The target was a bacterial HTH hxlR-type domain-containing protein.

Target sequence: MMNYLARRNLVHNCPLTATWAAIGGKWKMTIIYWLAETPRHFAALRRKLNDVSDGISEKVLTQQLSELVADGIITRRSTGAIPAPVVYSLSEYGNSVLPMLEAVKVWGARHLERTRAASGNAQGEMSCMAVRSLEDGLIIQR

Starting minibinder sequence: SSSAAEIDKALLFLMDFRSLMMSIIEQAIAELEQQLAENGDDPEVRELIATHEGMYDAAQDNRDEYLARYERRQAA

In silico complex, binder last:
Amino acid sequence: MMNYLARRNLVHNCPLTATWAAIGGKWKMTIIYWLAETPRHFAALRRKLNDVSDGISEKVLTQQLSELVADGIITRRSTGAIPAPVVYSLSEYGNSVLPMLEAVKVWGARHLERTRAASGNAQGEMSCMAVRSLEDGLIIQR
Amino acid sequence: SSSAAEIDKALLFLMDFRSLMMSIIEQAIAELEQQLAENGDDPEVRELIATHEGMYDAAQDNRDEYLARYERRQAA
């Protein structure tokens, strides 16, 4: 039986809470998403963030990137040229984030296929709360 | 620059992430509430619940912003 101190430590040091503290803020997952596609310099990354939001200031983006570098999720590299624009990339550790999320989506898509195949009735359908269906509900990566 | 398809794909991904985050936060709150029920009142546990409720609300707001943006793009 888990003692009181072990239960308090589990609550205080919950791995899921640590995950959301690290990547659950307004900007950090979006930064990770666009850097997973390709390394980018600051202005290019800012334009990508602005394509999906009301926009991020340069000051806020600088702070977000600094925190992600400090957490080891992204790396910053100077190109050495003059002027020497800085390029941001996912680290090896940061590259683990999106595959974890995709595994959840793949499993969910498989479950929806089983539910649809078993249903002879419209009541068997389950939809994602966050997304209106474009076709059959969940958007599935290859 | 991002294509229309790239923007829509990113918005759908960001919405899915927030929905997953909300679901997991709800489970964490349920576990904390169970701790209060089993062990009695604890101010630190109540503070953790309030923190998680704030994270849930922020995730919901972000999801709703992405959804609204996605819907405006489909209507155009």

All structures and binding outcomes here were predicted by computer, and none was measured.

We begin with Asn39→Ala, which scored about the same as the starting design. At the end of the binder's first helix, Asn39 had made a hydrogen bond to target Arg7. Alanine could not replace it and kept no steady contact, and the binder shifted. That bond apparently contributed little.

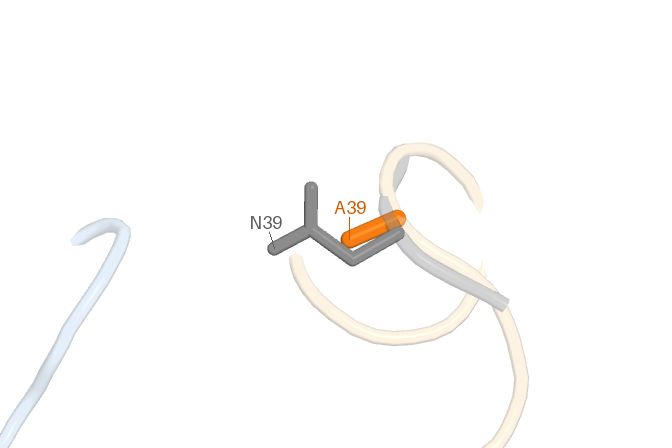
Asn39→Ala with the old binder laid onto the new pose, in the close-up colours of gray for the old side chain, orange for the new and blue for target residues, none of which is near enough to draw here. Only one of the repeated predictions is pictured each time, with dashes for its possible hydrogen bonds; the discussion ignores those that don't recur across predictions.

Phe17→Trp, in the first helix, was computed to be neutral. The phenylalanine had rested against target Trp20, Ile23, Gly24, Met29 and Leu101. In a shifted pose, tryptophan kept Ile23, Met29 and Leu101 but let go of the others. This greasy patch seemed to accept a larger ring without rewarding it.

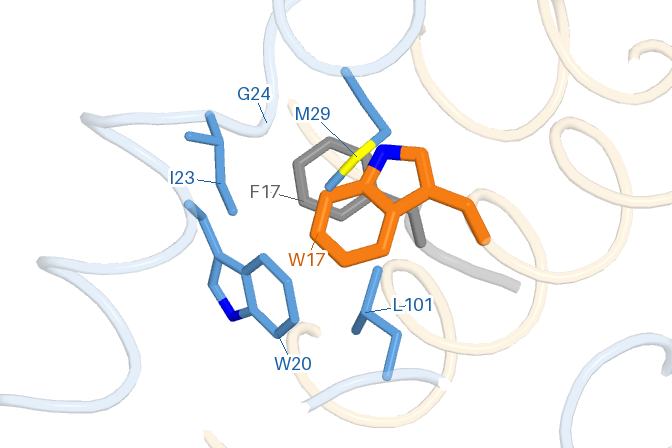
Phe17→Trp with target Trp20, Ile23, Gly24, Met29 and Leu101.

One helical turn earlier, Phe13→Leu came out behind in the prediction. Phe13 had nestled among target Met29, Tyr33, Leu98 and Leu101, whereas the leucine variant could not be placed with confidence. Leucine is hydrophobic too, so the site may have needed the size or flat face of an aromatic ring.

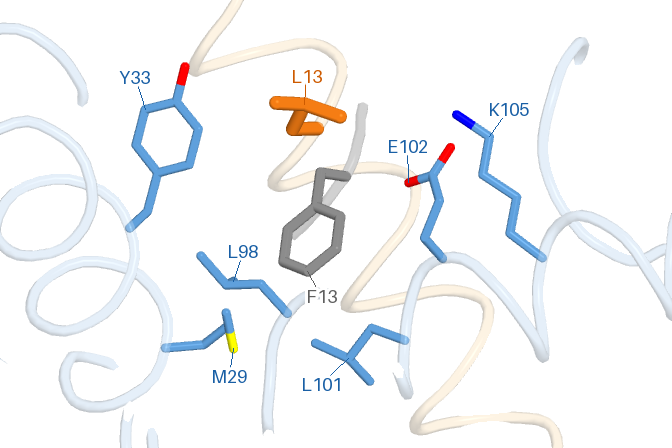
Phe13→Leu with target Met29, Tyr33, Leu98 and Leu101.

Ala10→Ser was expected to hurt binding. The first-helix alanine had pressed its methyl group against target Tyr33 and Trp34, and with serine the binder's position became uncertain. A hydroxyl tucked against those rings would probably give up water without finding a good hydrogen-bonding partner.

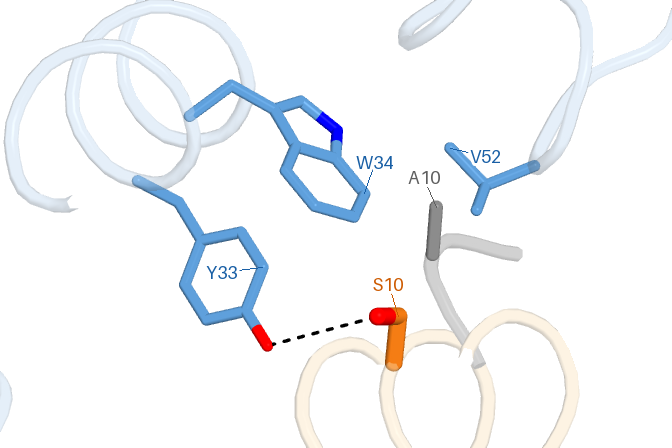
Ala10→Ser with target Tyr33, Trp34 and Val52.

Next door, Leu11→Phe was inferior by the score. Leucine had leaned on target Val52, while phenylalanine yielded no reliable arrangement of the complex. Both are nonpolar, which suggested that shape mattered here and that a rigid ring fitted less well.

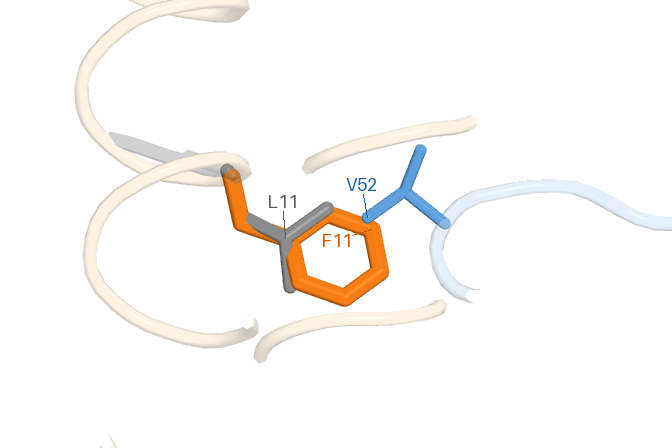
Leu11→Phe with target Val52.

In the binder's second helix, Arg69→Glu was computed to be strongly unfavorable. The arginine had lain along target Val52 and Ser53, hydrogen-bonded to the Ser53 backbone and formed a salt bridge with Asp54. With glutamate, no dependable binding mode emerged. Reversing the charge likely turned attraction to Asp54 into repulsion, and it also removed the hydrogen-bond donor.

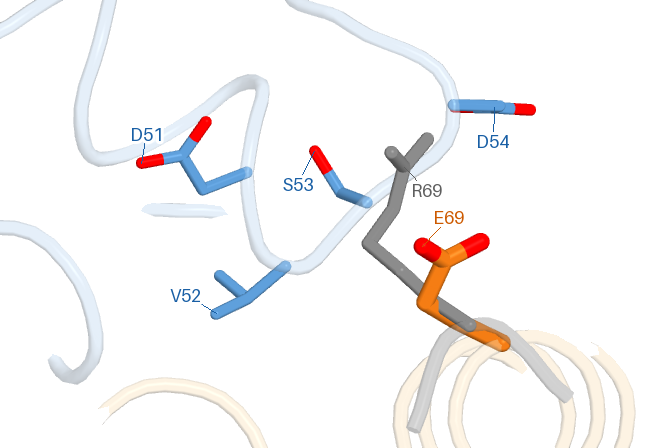
Arg69→Glu with target Asp51, Val52, Ser53 and Asp54.

Glu71→Gln left the prediction essentially unchanged. Neither side chain at this second-helix position held a lasting contact with the target, so removing the charge presumably had little to act on.

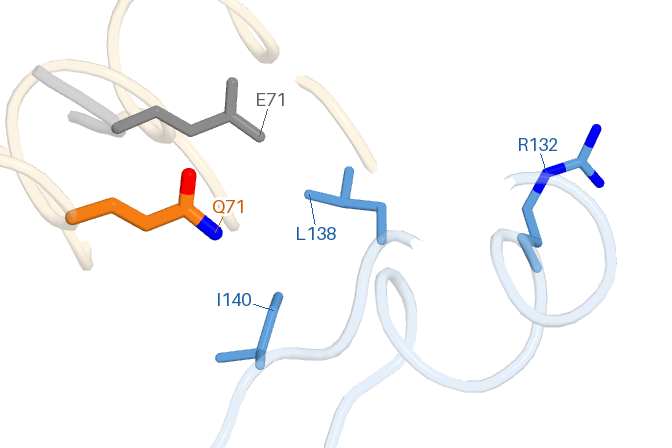
Glu71→Gln with target Arg132, Leu138 and Ile140.

Ile24→Leu came out level with the starting design, still the best design so far. Although the binder moved, leucine met the same target residues from the first helix as isoleucine had, Leu16 and Trp20. Either isomer appeared able to cover this nonpolar surface.

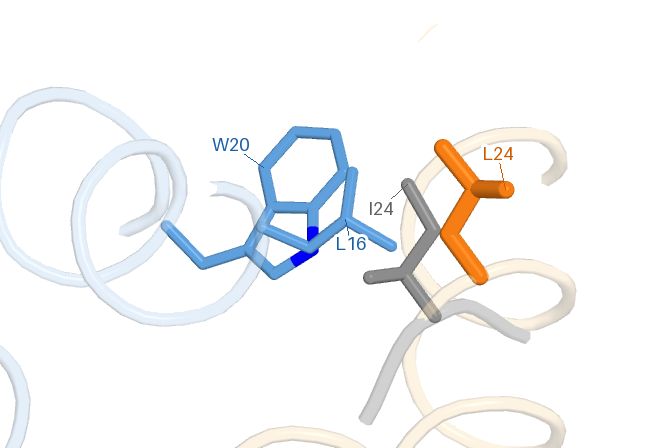
Ile24→Leu with target Leu16 and Trp20.

Glu65→Gln was expected neither to help nor to hurt. From the second helix, glutamate had only grazed target Lys26, and glutamine did likewise, so there was no firm charge pair to lose. The pose changed and binder Met15 reached target Met129, with no net benefit.

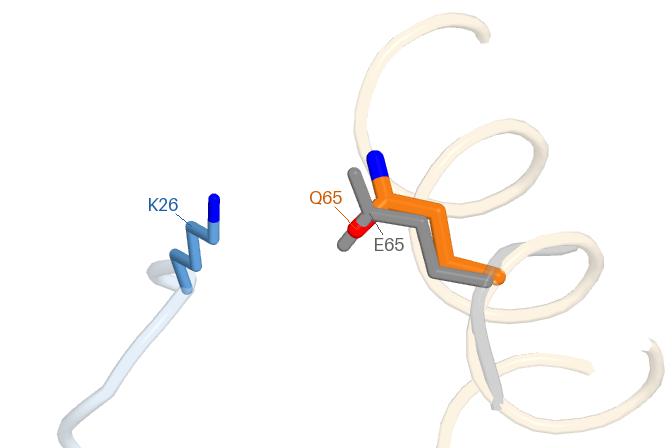
Glu65→Gln with target Lys26.

Asn39→Gln also scored on a par with the start. The longer amide failed to keep the hydrogen bond to target Arg7 or settle on another partner, while binder Met15 again met target Met129. As with alanine, the bond looked dispensable.

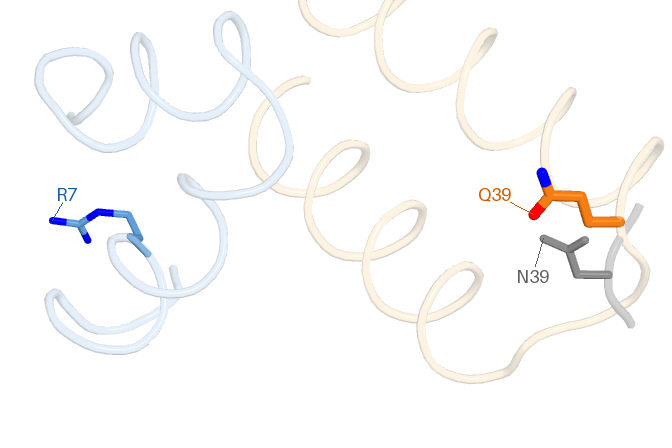
Asn39→Gln with target Arg7.

In the binder's N-terminal loop, Ser2→Trp fell far behind in the prediction. Serine had sat against target Asp51 and hydrogen-bonded to both it and Lys48. The tryptophan variant had no trustworthy placement. A bulky, mostly nonpolar ring was probably a poor substitute for a small hydroxyl beside these charged residues.

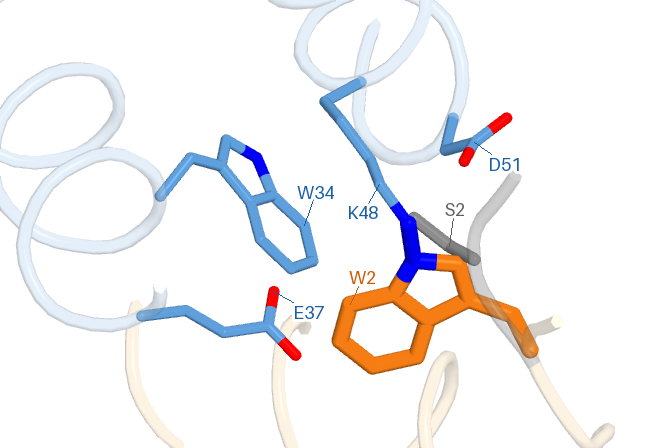
Ser2→Trp with target Trp34, Glu37, Lys48 and Asp51.

Met21→Gly made no appreciable difference to the score. Methionine had reached from the first helix to target Trp20 and Gly24, whereas glycine merely brushed Trp20. As the binder shifted, its Arg18 lost a hydrogen bond to the target's Gly24 backbone, but its Leu12 and Leu67 found target Met129 and Arg132, respectively. Those gains may have offset the losses.

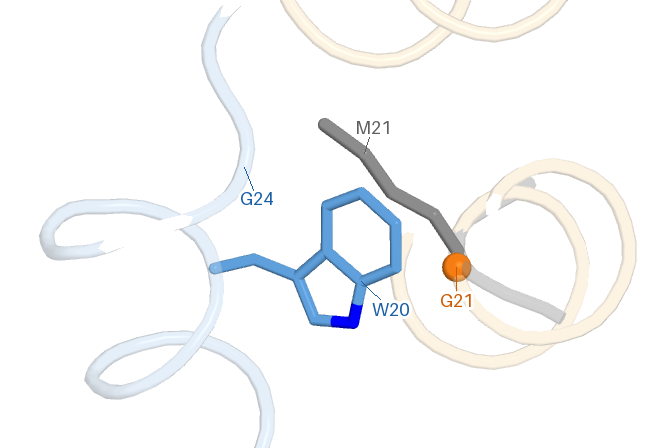
Met21→Gly with target Trp20 and Gly24.

Tyr66→Phe, in the second helix, was roughly neutral in the prediction. Tyrosine had only skimmed target Lys26, Thr30 and Val52, and phenylalanine skimmed Thr30 and Val52. In the altered pose, binder Phe13 left target Leu101, and binder Arg18 lost its bond to the target's Gly24 backbone. The hydroxyl seemed to be doing little at this stage.

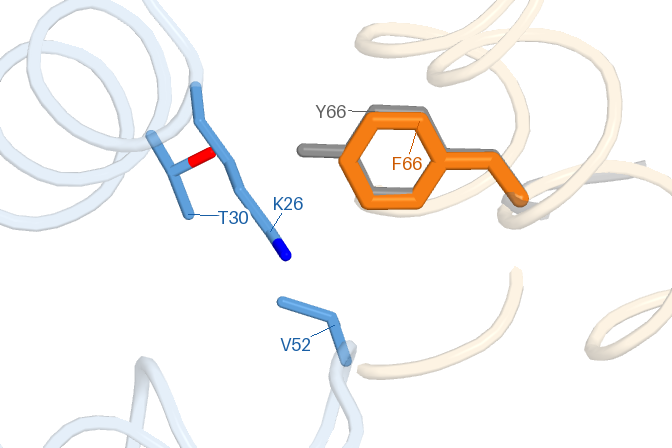
Tyr66→Phe with target Lys26, Thr30 and Val52.

His52→Leu was superior by the score and was carried forward as the best design so far. In the second helix, histidine had touched and hydrogen-bonded to target Thr17, which leucine hardly reached. However, the binder repositioned: its Leu20 met target Leu134, its Leu48 met target Leu10, and its Glu65 formed a salt bridge with target Lys26. Giving up a polar contact may have let the helices settle into a better overall fit.

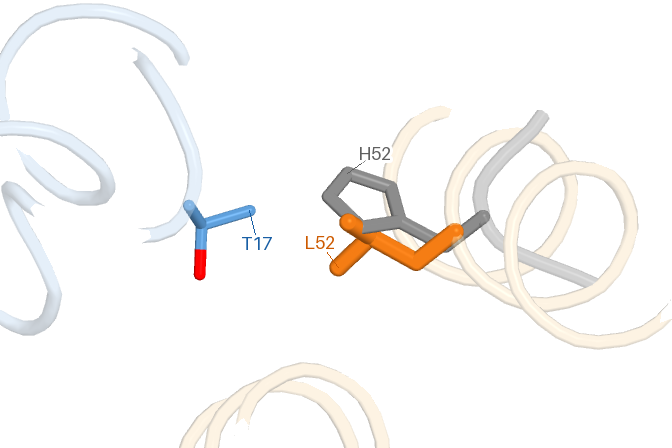
His52→Leu with target Thr17.

On that new background, Leu11→Lys was expected to hurt severely. Leucine had been resting on target Val52, and lysine left the complex without a convincing pose. A charged group likely suited this nonpolar contact poorly. Taken with the phenylalanine result, this pointed to a need for both hydrophobicity and a leucine-like shape.

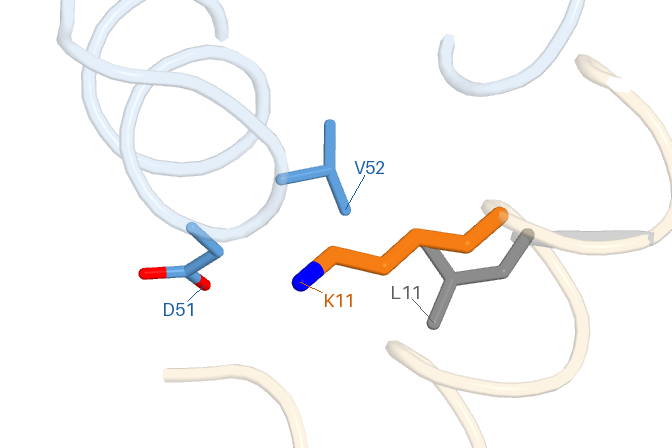
Leu11→Lys with target Asp51 and Val52.

Ile24→Leu, now tried with Leu52 in place, tied with the best design so far in the prediction. Contact with target Leu16 and Trp20 again survived a shift. Binder Leu14 and Arg63 picked up target Met29 and Met129, respectively, while binder Leu20 left target Leu134. The two isomers still looked interchangeable.

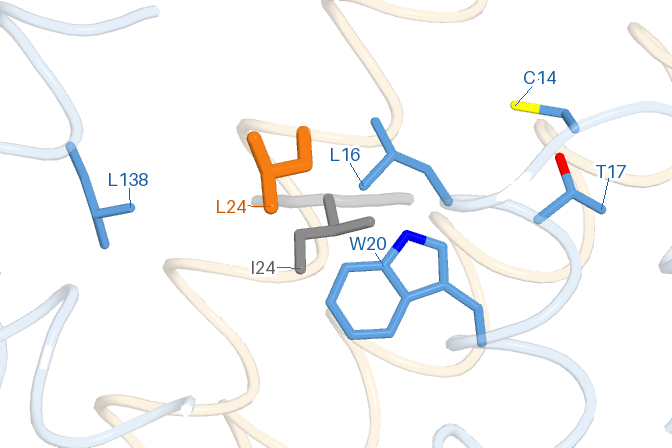
Ile24→Leu with target Cys14, Leu16, Thr17, Trp20 and Leu138.

Asp16→Ile was computed to have little effect. In the first helix, aspartate had formed a salt bridge with target Lys105, while isoleucine packed against target Leu134 instead. The binder moved, separating its Phe13 from target Leu98 and its Leu20 from Leu134. The new nonpolar contact may have roughly paid for what was lost.

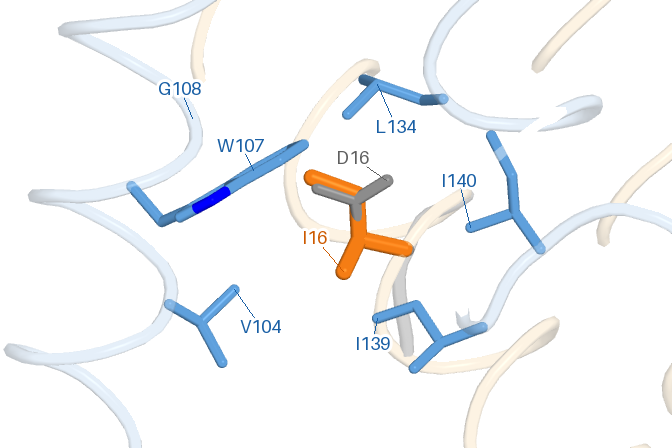
Asp16→Ile with the old binder laid onto the new pose, showing target Val104, Trp107, Gly108, Leu134, Ile139 and Ile140.

Arg18→Asn came out far ahead in the prediction and joined Leu52 in the best design so far. From the first helix, arginine had hydrogen-bonded to the backbone of target Gly24, Gly25 and Lys26, whereas asparagine made only glancing contact with target Trp20.

The pose shifted as well. Binder Leu14 gained target Met29, binder Met21 traded target Gly24 for Thr19, and binder Asp42 formed a salt bridge with target Arg8. Meanwhile, binder Phe17 left target Trp20 and binder Leu20 left target Leu134. The long arginine may have held the binder in a less favorable position despite its hydrogen bonds, with a compact polar residue allowing a better one.

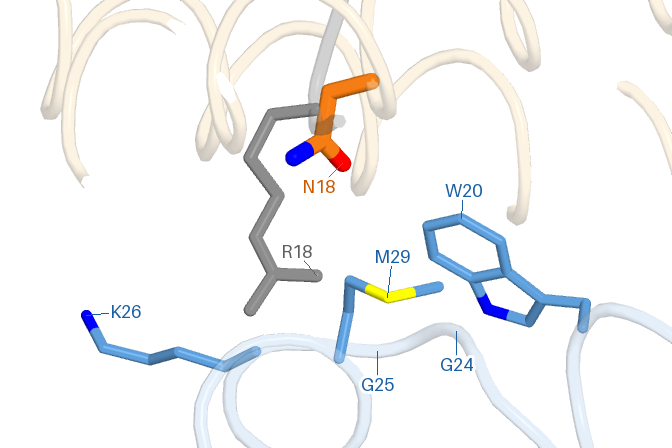
Arg18→Asn with target Trp20, Gly24, Gly25, Lys26 and Met29.

At the same position, Asn18→Val was far inferior by the score to the best design so far. Valine lost even the light touch on target Trp20. As the binder moved, its Ile25 gained Trp20, but its Phe17 left target Gly24, and its Asp42 and Glu44 both lost their salt bridges to target Arg8. Being shorter than arginine was therefore not enough. Asparagine's polarity or lack of beta branching may have mattered, though the local contacts did not explain so large a difference.

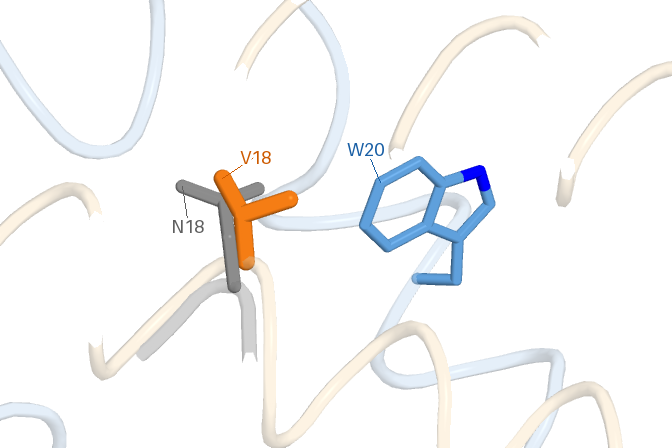
Asn18→Val with target Trp20.

The best design overall carried His52→Leu + Arg18→Asn. It was far superior to the start by the score, and its interface was predicted with confidence.

Final minibinder sequence: SSSAAEIDKALLFLMDFNSLMMSIIEQAIAELEQQLAENGDDPEVRELIATLEGMYDAAQDNRDEYLARYERRQAA

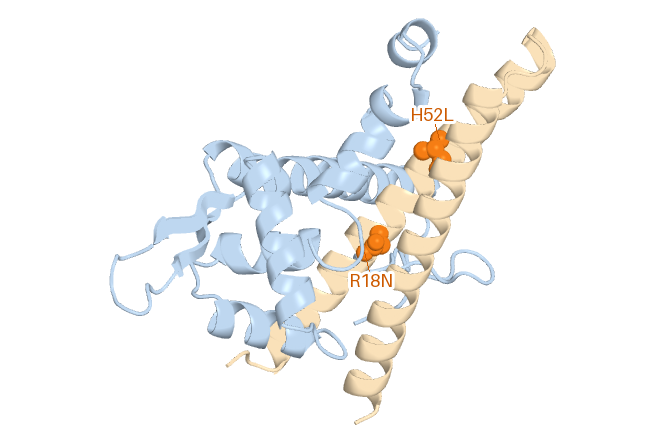
The whole final complex, with the target in pale blue, the binder in pale orange and the side chains that differ from the start as orange spheres.

So what did this target want from a binder? The predictions favored a closely fitted nonpolar face on the binder's first helix: a small alanine at position 10 against target Tyr33 and Trp34, leucine at 11 against target Val52, and aromatic rings at 13 and 17 around target Met29 and Leu101. They also favored polar anchors near the binder's ends, with Ser2 beside target Lys48 and Asp51, and Arg69 paired with target Asp54.

The computed gains came from asparagine at binder position 18 and leucine at 52, both of which gave up direct hydrogen bonds as the binder reseated. In the final model, second-helix Leu48, Leu52 and Met55 covered a patch including target Leu10, Val11, Leu16 and Trp20, and binder Asp42 and Glu44 paired with target Arg8. Binder Asn62, Glu65 and Tyr66 made polar contacts with target Gly25, Lys26 and Thr30. The neutral results at 65 and 66 predated that arrangement and might not hold for it.

The mutations tried at binder positions 16, 21, 24, 39 and 71 were tolerated without predicted gain. The predictions argued against a bulky ring at 2, a hydroxyl at 10, phenylalanine or lysine at 11, leucine at 13, arginine or valine at 18, and a negative charge at 69.